A proline, set in a loop with charged residues all around it, is the landmark of the site considered here. The target is a FeoA family protein from Bifidobacterium, possibly a single domain of it, and the binder is a nanobody of 118 residues. All structures and binding effects described here are inferred by computation, and none has been measured.

Target sequence: MTLRDCPRGVRVVVDDVDLDDRHRFRLREIGLARGVELRVIQRGVFGGRVIAFGDERIALDGGTARAVHVRLARDEAKRNDENGDRNEC

Starting nanobody: QVQLQESGGGLVQAGGSLRLSCAASAAISSFMVVGWYRQAPGKERAAAAAATSDGRTQAADSVKGRFTISRDNAKNTVYLQMNSLKPEDTAVYYCAAFERGPDLKEYWGQGTQVTVSS

Predicted complex (target, then binder):
Amino acid sequence: MTLRDCPRGVRVVVDDVDLDDRHRFRLREIGLARGVELRVIQRGVFGGRVIAFGDERIALDGGTARAVHVRLARDEAKRNDENGDRNEC
Amino acid sequence: QVQLQESGGGLVQAGGSLRLSCAASAAISSFMVVGWYRQAPGKERAAAAAATSDGRTQAADSVKGRFTISRDNAKNTVYLQMNSLKPEDTAVYYCAAFERGPDLKEYWGQGTQVTVSS
């Protein structure tokens, strides 16, 4: 799933940024890198996206939004397993 | 053309439970994301719960631990189990399905009213 096909308001985590090194470095400088949790808060007419992460809200053009790959942030099943494992350590 | 039909809404006392159902006219396993959104009076529609085809699920922070999304692929049905309901959960609840494409394809149900009395 990319930011272009990410539903609005759903929490997702960045898996990969499929861009050239210069563009990837610029996104990393503003805090957008693998492992960052974010939400899409607005969808633009030409495929742009406004995203929220931490205190930041930034606009991405449609080309960038197609190149940022994301997965659903996981909640309930992982918490149950982690509690059991934590107790055994 | 995918059609979504919600059911199971209604009036319930605070602390009560409801289970919403969403019947789909196509295989729900084919959607990238399925979910439940809600719109309270005077508020924007917001995600309440979501699930991906690989089994990942989430609930919004405001309902975490109280709402659980699930699916039955054999029945092409998505569920929202709502426990420990509060008056602030009063909203129209919408089933949504999202299909991968050049842009996101969205399918929405007509909504079902949930009213939680104090």

Residues are numbered sequentially along each chain, without an antibody numbering scheme. In the starting model, the nanobody's CDR1 and CDR3 meet the target around the proline, P7, and the nearby D5, with CDR3 also reaching R4, R43 and R49. CDR2 lies against the target's R11 and the stretch from L72 to D75. Each variant is made from the best design so far and compared with it.

The first replacement is A50→L, in CDR2, where the alanine just grazes the target's V10 and L72. As a result of A50→L, predicted affinity decreases sharply. The model cannot place this variant on the target with confidence. Leucine would seem a natural partner for two hydrophobic residues, but there may be no room for it, and the alanine stays.

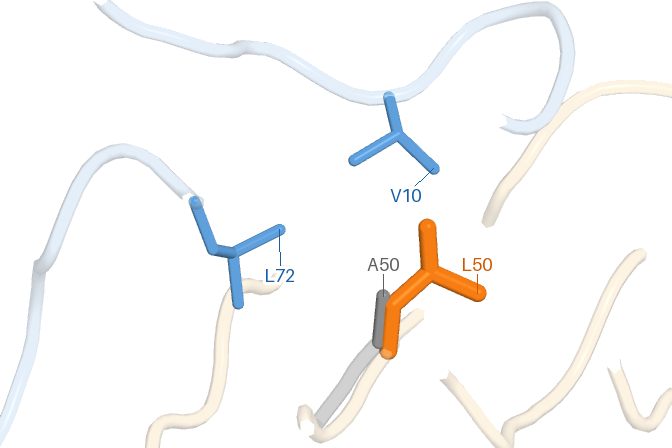
A50→L near the target's V10 and L72, with the old side chain in gray, the new one in orange and the target's residues in blue. The close-ups each come from a single predicted structure, whose polar contacts are dashed; the text goes by what most predictions agree on, which may be fewer bonds.

Q58→Y alters a CDR2 glutamine that hydrogen-bonds to the backbone of the target's R11 and A73 and rests against R11 and L72. The Q58→Y variant shows much poorer predicted binding and is set aside. No reliable complex emerges. A glutamine amide can both donate and accept hydrogen bonds at the end of a flexible arm, and a rigid phenol ring probably cannot reach the same backbone groups.

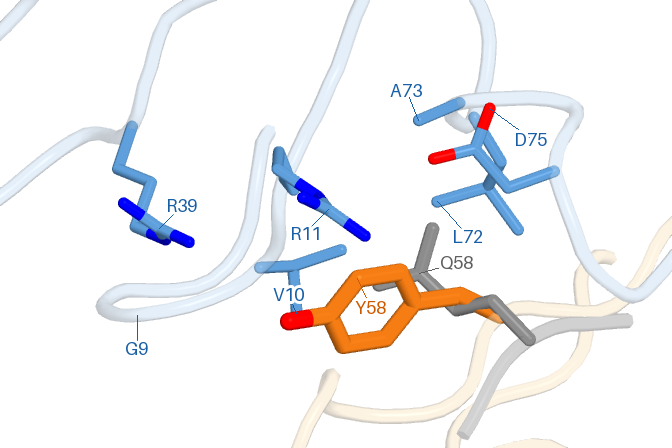
Q58→Y among the target's V10, R11, L72, A73 and D75.

In CDR3, F98 lies against the target's P7. With F98→I in place, the binder is expected to fall far short of the best design so far. Its position on the target becomes uncertain. Aromatic faces stack well on proline rings, and a branched isoleucine, though just as hydrophobic, presumably lacks the right shape. Phenylalanine is retained.

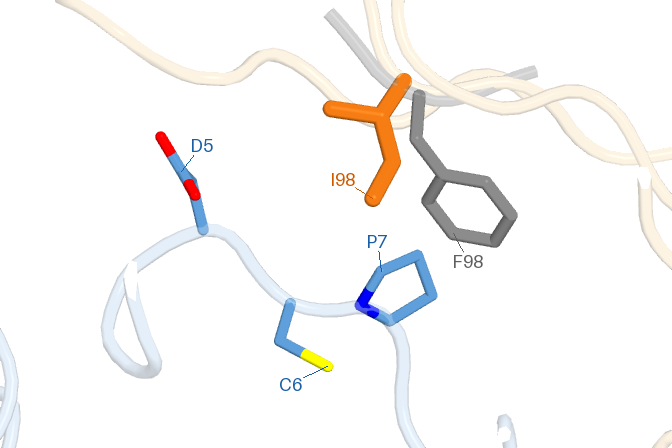
F98→I beside the target's D5, C6 and P7.

A51→K replaces a CDR2 alanine that makes only glancing contact with the target's L72. The predicted grip of this variant loosens greatly, and it is dropped. There is no trustworthy model of its contacts. A long cationic side chain may be hard to fit here, or may disturb the nanobody's own structure.

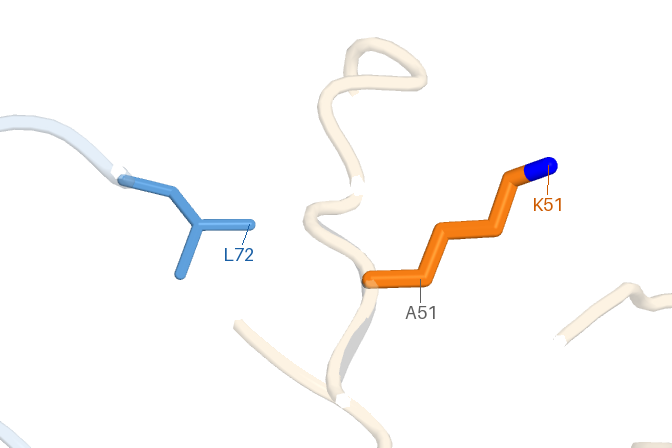
A51→K near the target's L72.

R56→S changes a CDR2 arginine that leans on the target's L72 and R74 while sitting close to the like charges of R71 and R74. As a result of this replacement, predicted affinity holds about steady. Serine still touches R74 but no longer L72, and the nanobody's A47 gains a contact with the target's G9. Relief from repulsion may roughly offset the lost packing. With no clear gain, R56 remains.

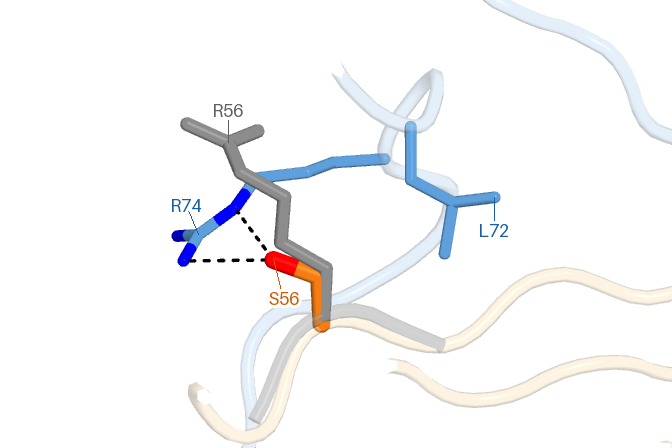
R56→S beside the target's L72 and R74.

R100, in CDR3, forms a salt bridge with the target's D5. The R100→H variant shows essentially unchanged binding in the prediction. Histidine makes a hydrogen bond to D5 in place of the salt bridge, which suggests that a well-placed polar partner can serve without a full ion pair. The best design so far keeps its arginine.

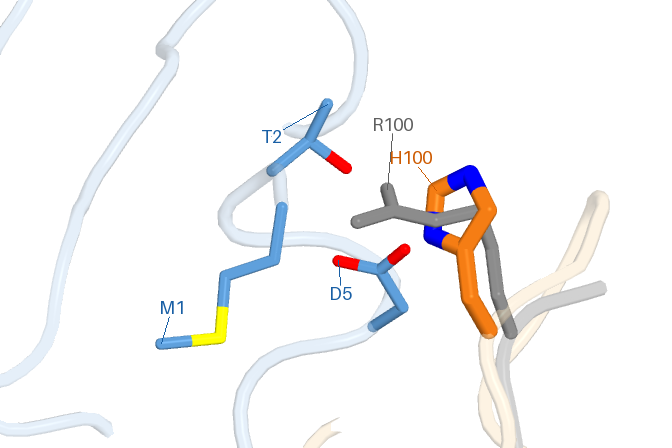
R100→H near the target's M1, T2 and D5.

A50→D returns to the alanine that brushes the target's V10 and L72. With aspartate in place, the binder is predicted to do far worse than the best design so far. No dependable binding arrangement is found, and the replacement is discarded. A carboxylate is poorly suited to these nonpolar neighbors, but since leucine also fares badly, the simplest inference is that the position needs a very small side chain.

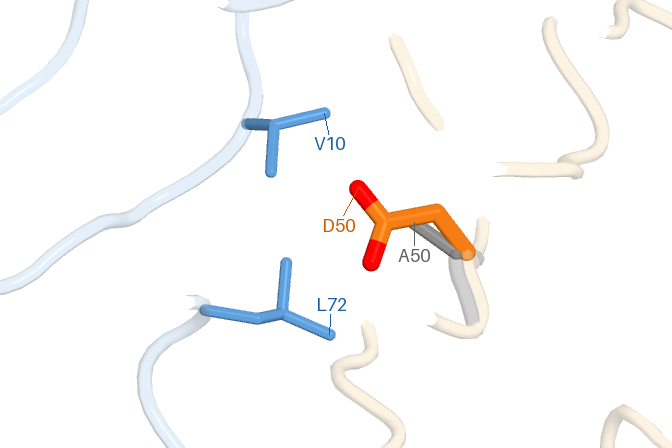
A50→D near the target's V10 and L72.

R100→F puts a phenyl ring where arginine pairs with the target's D5. The modelled grip of the R100→F variant loosens markedly. The complex is too uncertain for its contacts to be read, but phenylalanine offers a carboxylate neither a positive charge nor a hydrogen bond, so D5 is probably left without its partner. R100 is kept.

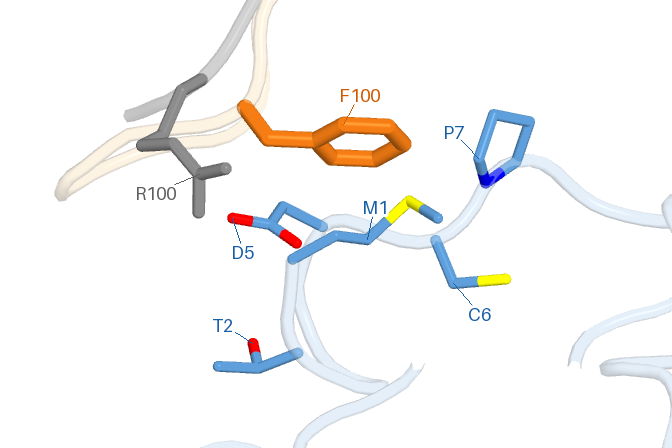
R100→F near the target's M1, T2, D5 and P7.

E106→R reverses the charge of a CDR3 glutamate that forms a salt bridge with the target's R43. As a result, computed affinity decreases steeply, and the glutamate stays. The variant finds no convincing position on the target. The likely cause is that an attraction has become a repulsion, on a surface already rich in arginine.

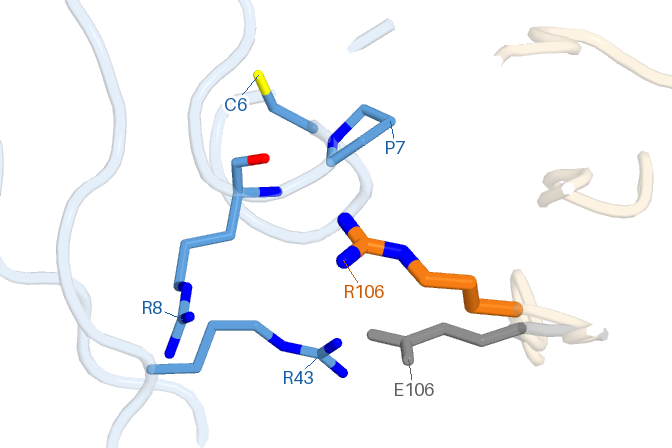
E106→R near the target's P7, R8 and R43.

K105→L replaces a CDR3 lysine that has no consistent contact with the target. The K105→L variant shows better predicted binding and becomes the best design so far. Leucine makes no lasting contact either, but its neighbors gain several. The nanobody's D103 adds a salt bridge to the target's R43, the backbone of L104 hydrogen-bonds to that same arginine, and R100 now nestles against D5. The effect appears to be indirect: leucine may favor a better loop conformation, or removing a positive charge may ease the approach to R43.

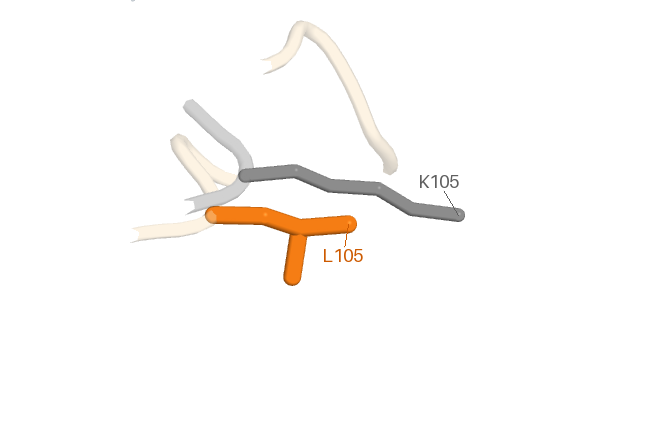
K105→L, with no target residue close enough to be drawn.

On this new background, F98→N exchanges the ring that covers the target's P7 for a small amide. With F98→N in place, the binder appears in the calculation to trail the best design so far by a wide margin. Its docking is unresolved. Asparagine probably supplies too little nonpolar surface for the proline, and it is not adopted.

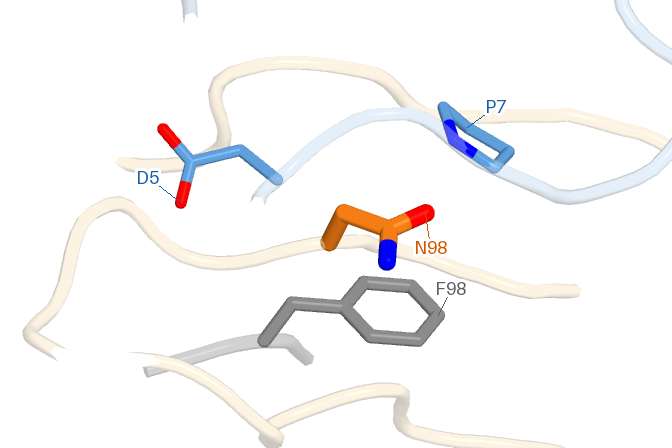
F98→N beside the target's D5 and P7.

F98→Y adds a hydroxyl to the same ring against the target's P7. The predicted grip of this variant loosens severely, again without a reliable model of the complex. Aromatic character alone is evidently not enough. Taken with isoleucine and asparagine, the result suggests a closely fitted, nonpolar space that suits phenylalanine, although the contacts do not show what the hydroxyl would disturb. F98 is carried forward.

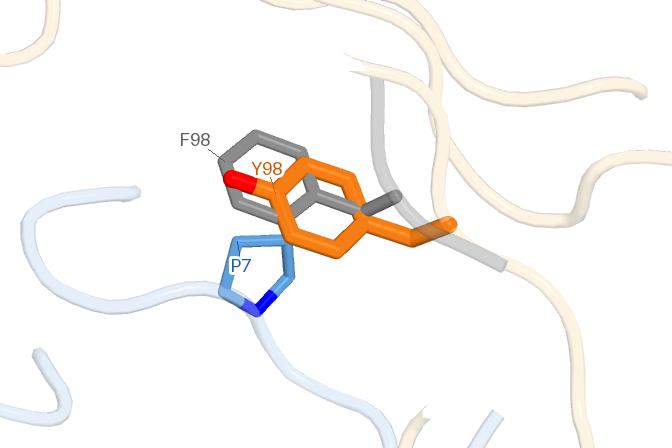
F98→Y beside the target's P7.

T52→V swaps a hydroxyl for a methyl group on a CDR2 residue that rests against the target's L72. As a result of T52→V, predicted affinity decreases greatly, and the binder can no longer be placed with assurance. The contact with L72 does not explain this, since valine is similar in shape and should suit a leucine. The hydroxyl may help hold CDR2 in shape, and threonine is retained.

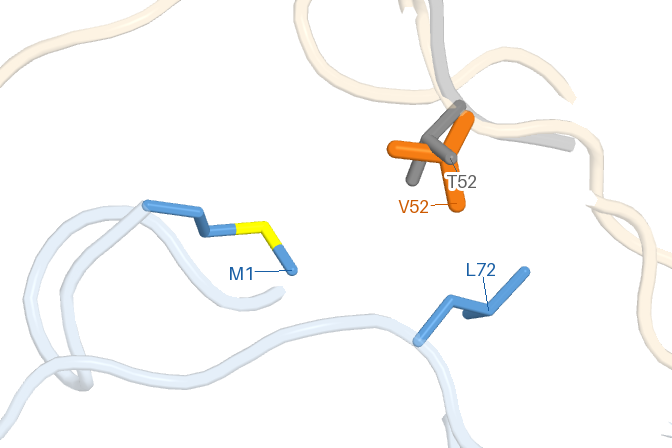
T52→V near the target's M1 and L72.

A59→H enlarges a CDR2 residue that hydrogen-bonds through its backbone to the target's R11 and D75. The A59→H variant shows better computed binding and takes over as the best design so far. Both backbone bonds persist, and the histidine side chain adds its own hydrogen bond to D75, while the nanobody's A50 loses touch with the target's V10. The gain plausibly comes from giving the carboxylate another partner without disturbing the main chain.

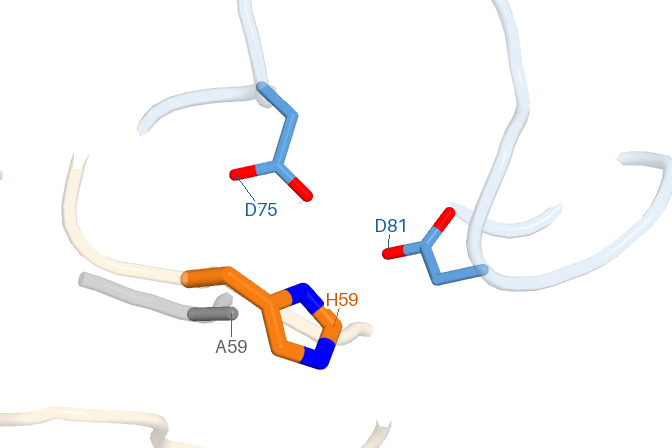
A59→H near the target's D75 and D81.

R100→E, made on the design carrying L105 and H59, replaces the arginine that lies against the target's D5 and forms a salt bridge with it. With glutamate in place, the binder is expected to perform far below the best design so far. No credible complex is obtained. Two carboxylates would face each other and probably repel, so the replacement is rejected.

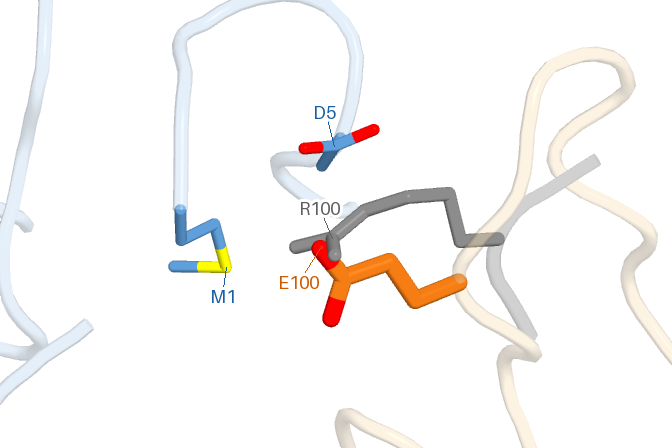
R100→E near the target's M1 and D5.

R100→Y substitutes a phenol for that same partner of the target's D5. The modelled grip of the R100→Y variant loosens drastically, leaving its placement in doubt, and arginine stays. Tyrosine can donate a hydrogen bond, as histidine does, so merely having a donor does not suffice. The results at this position suggest that D5 needs a positive charge or a donor at the right distance and angle, which tyrosine's larger ring may not allow.

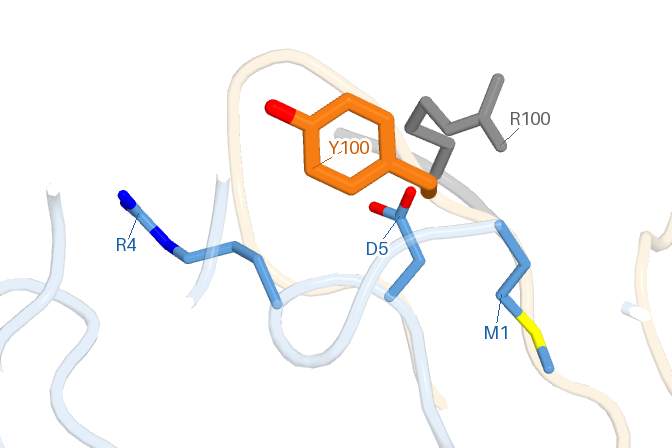
R100→Y near the target's M1, R4 and D5.

M32→I alters a CDR1 methionine that touches the target's M1 and D5. As a result of M32→I, predicted affinity increases, and the replacement is kept. Isoleucine stays against D5 but gives up M1, so added contact does not account for the gain. A shorter, branched side chain has fewer conformations to lose on binding and may also steady the loop.

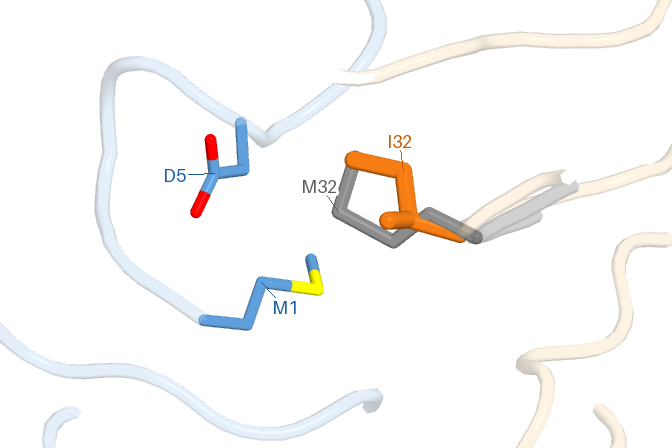
M32→I beside the target's M1 and D5.

The best design overall combines K105→L, A59→H and M32→I. It is predicted to bind far better than the starting nanobody, with a confidently modelled interface.

Final sequence: QVQLQESGGGLVQAGGSLRLSCAASAAISSFIVVGWYRQAPGKERAAAAAATSDGRTQHADSVKGRFTISRDNAKNTVYLQMNSLKPEDTAVYYCAAFERGPDLLEYWGQGTQVTVSS

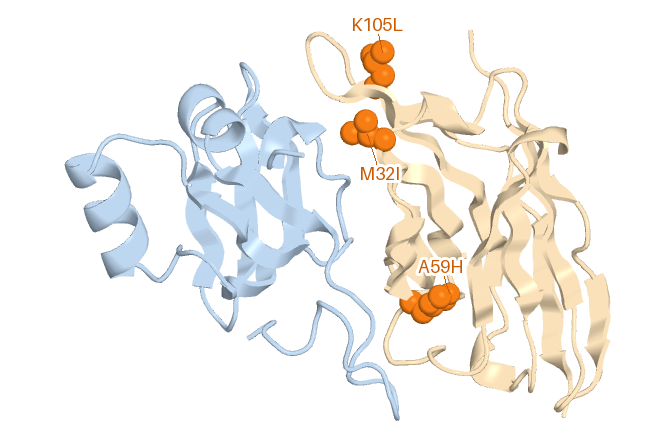
The final complex, with the target in pale blue, the nanobody in pale orange and the side chains that differ from the start as orange spheres.

For this target, the predictions favor a close nonpolar fit over P7 with matched polar partners around it. The binder's F98 covers the proline together with V33 and L104, and neither isoleucine, asparagine nor tyrosine stands in for it. The target's D5 is best met by arginine or histidine at binder position 100, with isoleucine preferred to methionine at 32. The target's R4, R43 and R49 are served by the acidic D103, with E106 also pairing with R43, and leucine is favored over lysine between them at 105.

Along CDR2, the predictions favor Q58 for the target backbone at R11 and A73, histidine at 59 for D75, and A50, A51 and T52 beside L72, while position 56 accepts arginine or serine. They argue against larger side chains at 50 and 51, against reversing the charges that face D5 and R43, against phenylalanine or tyrosine at 100, and against assuming that near matches such as F98→Y and T52→V are harmless.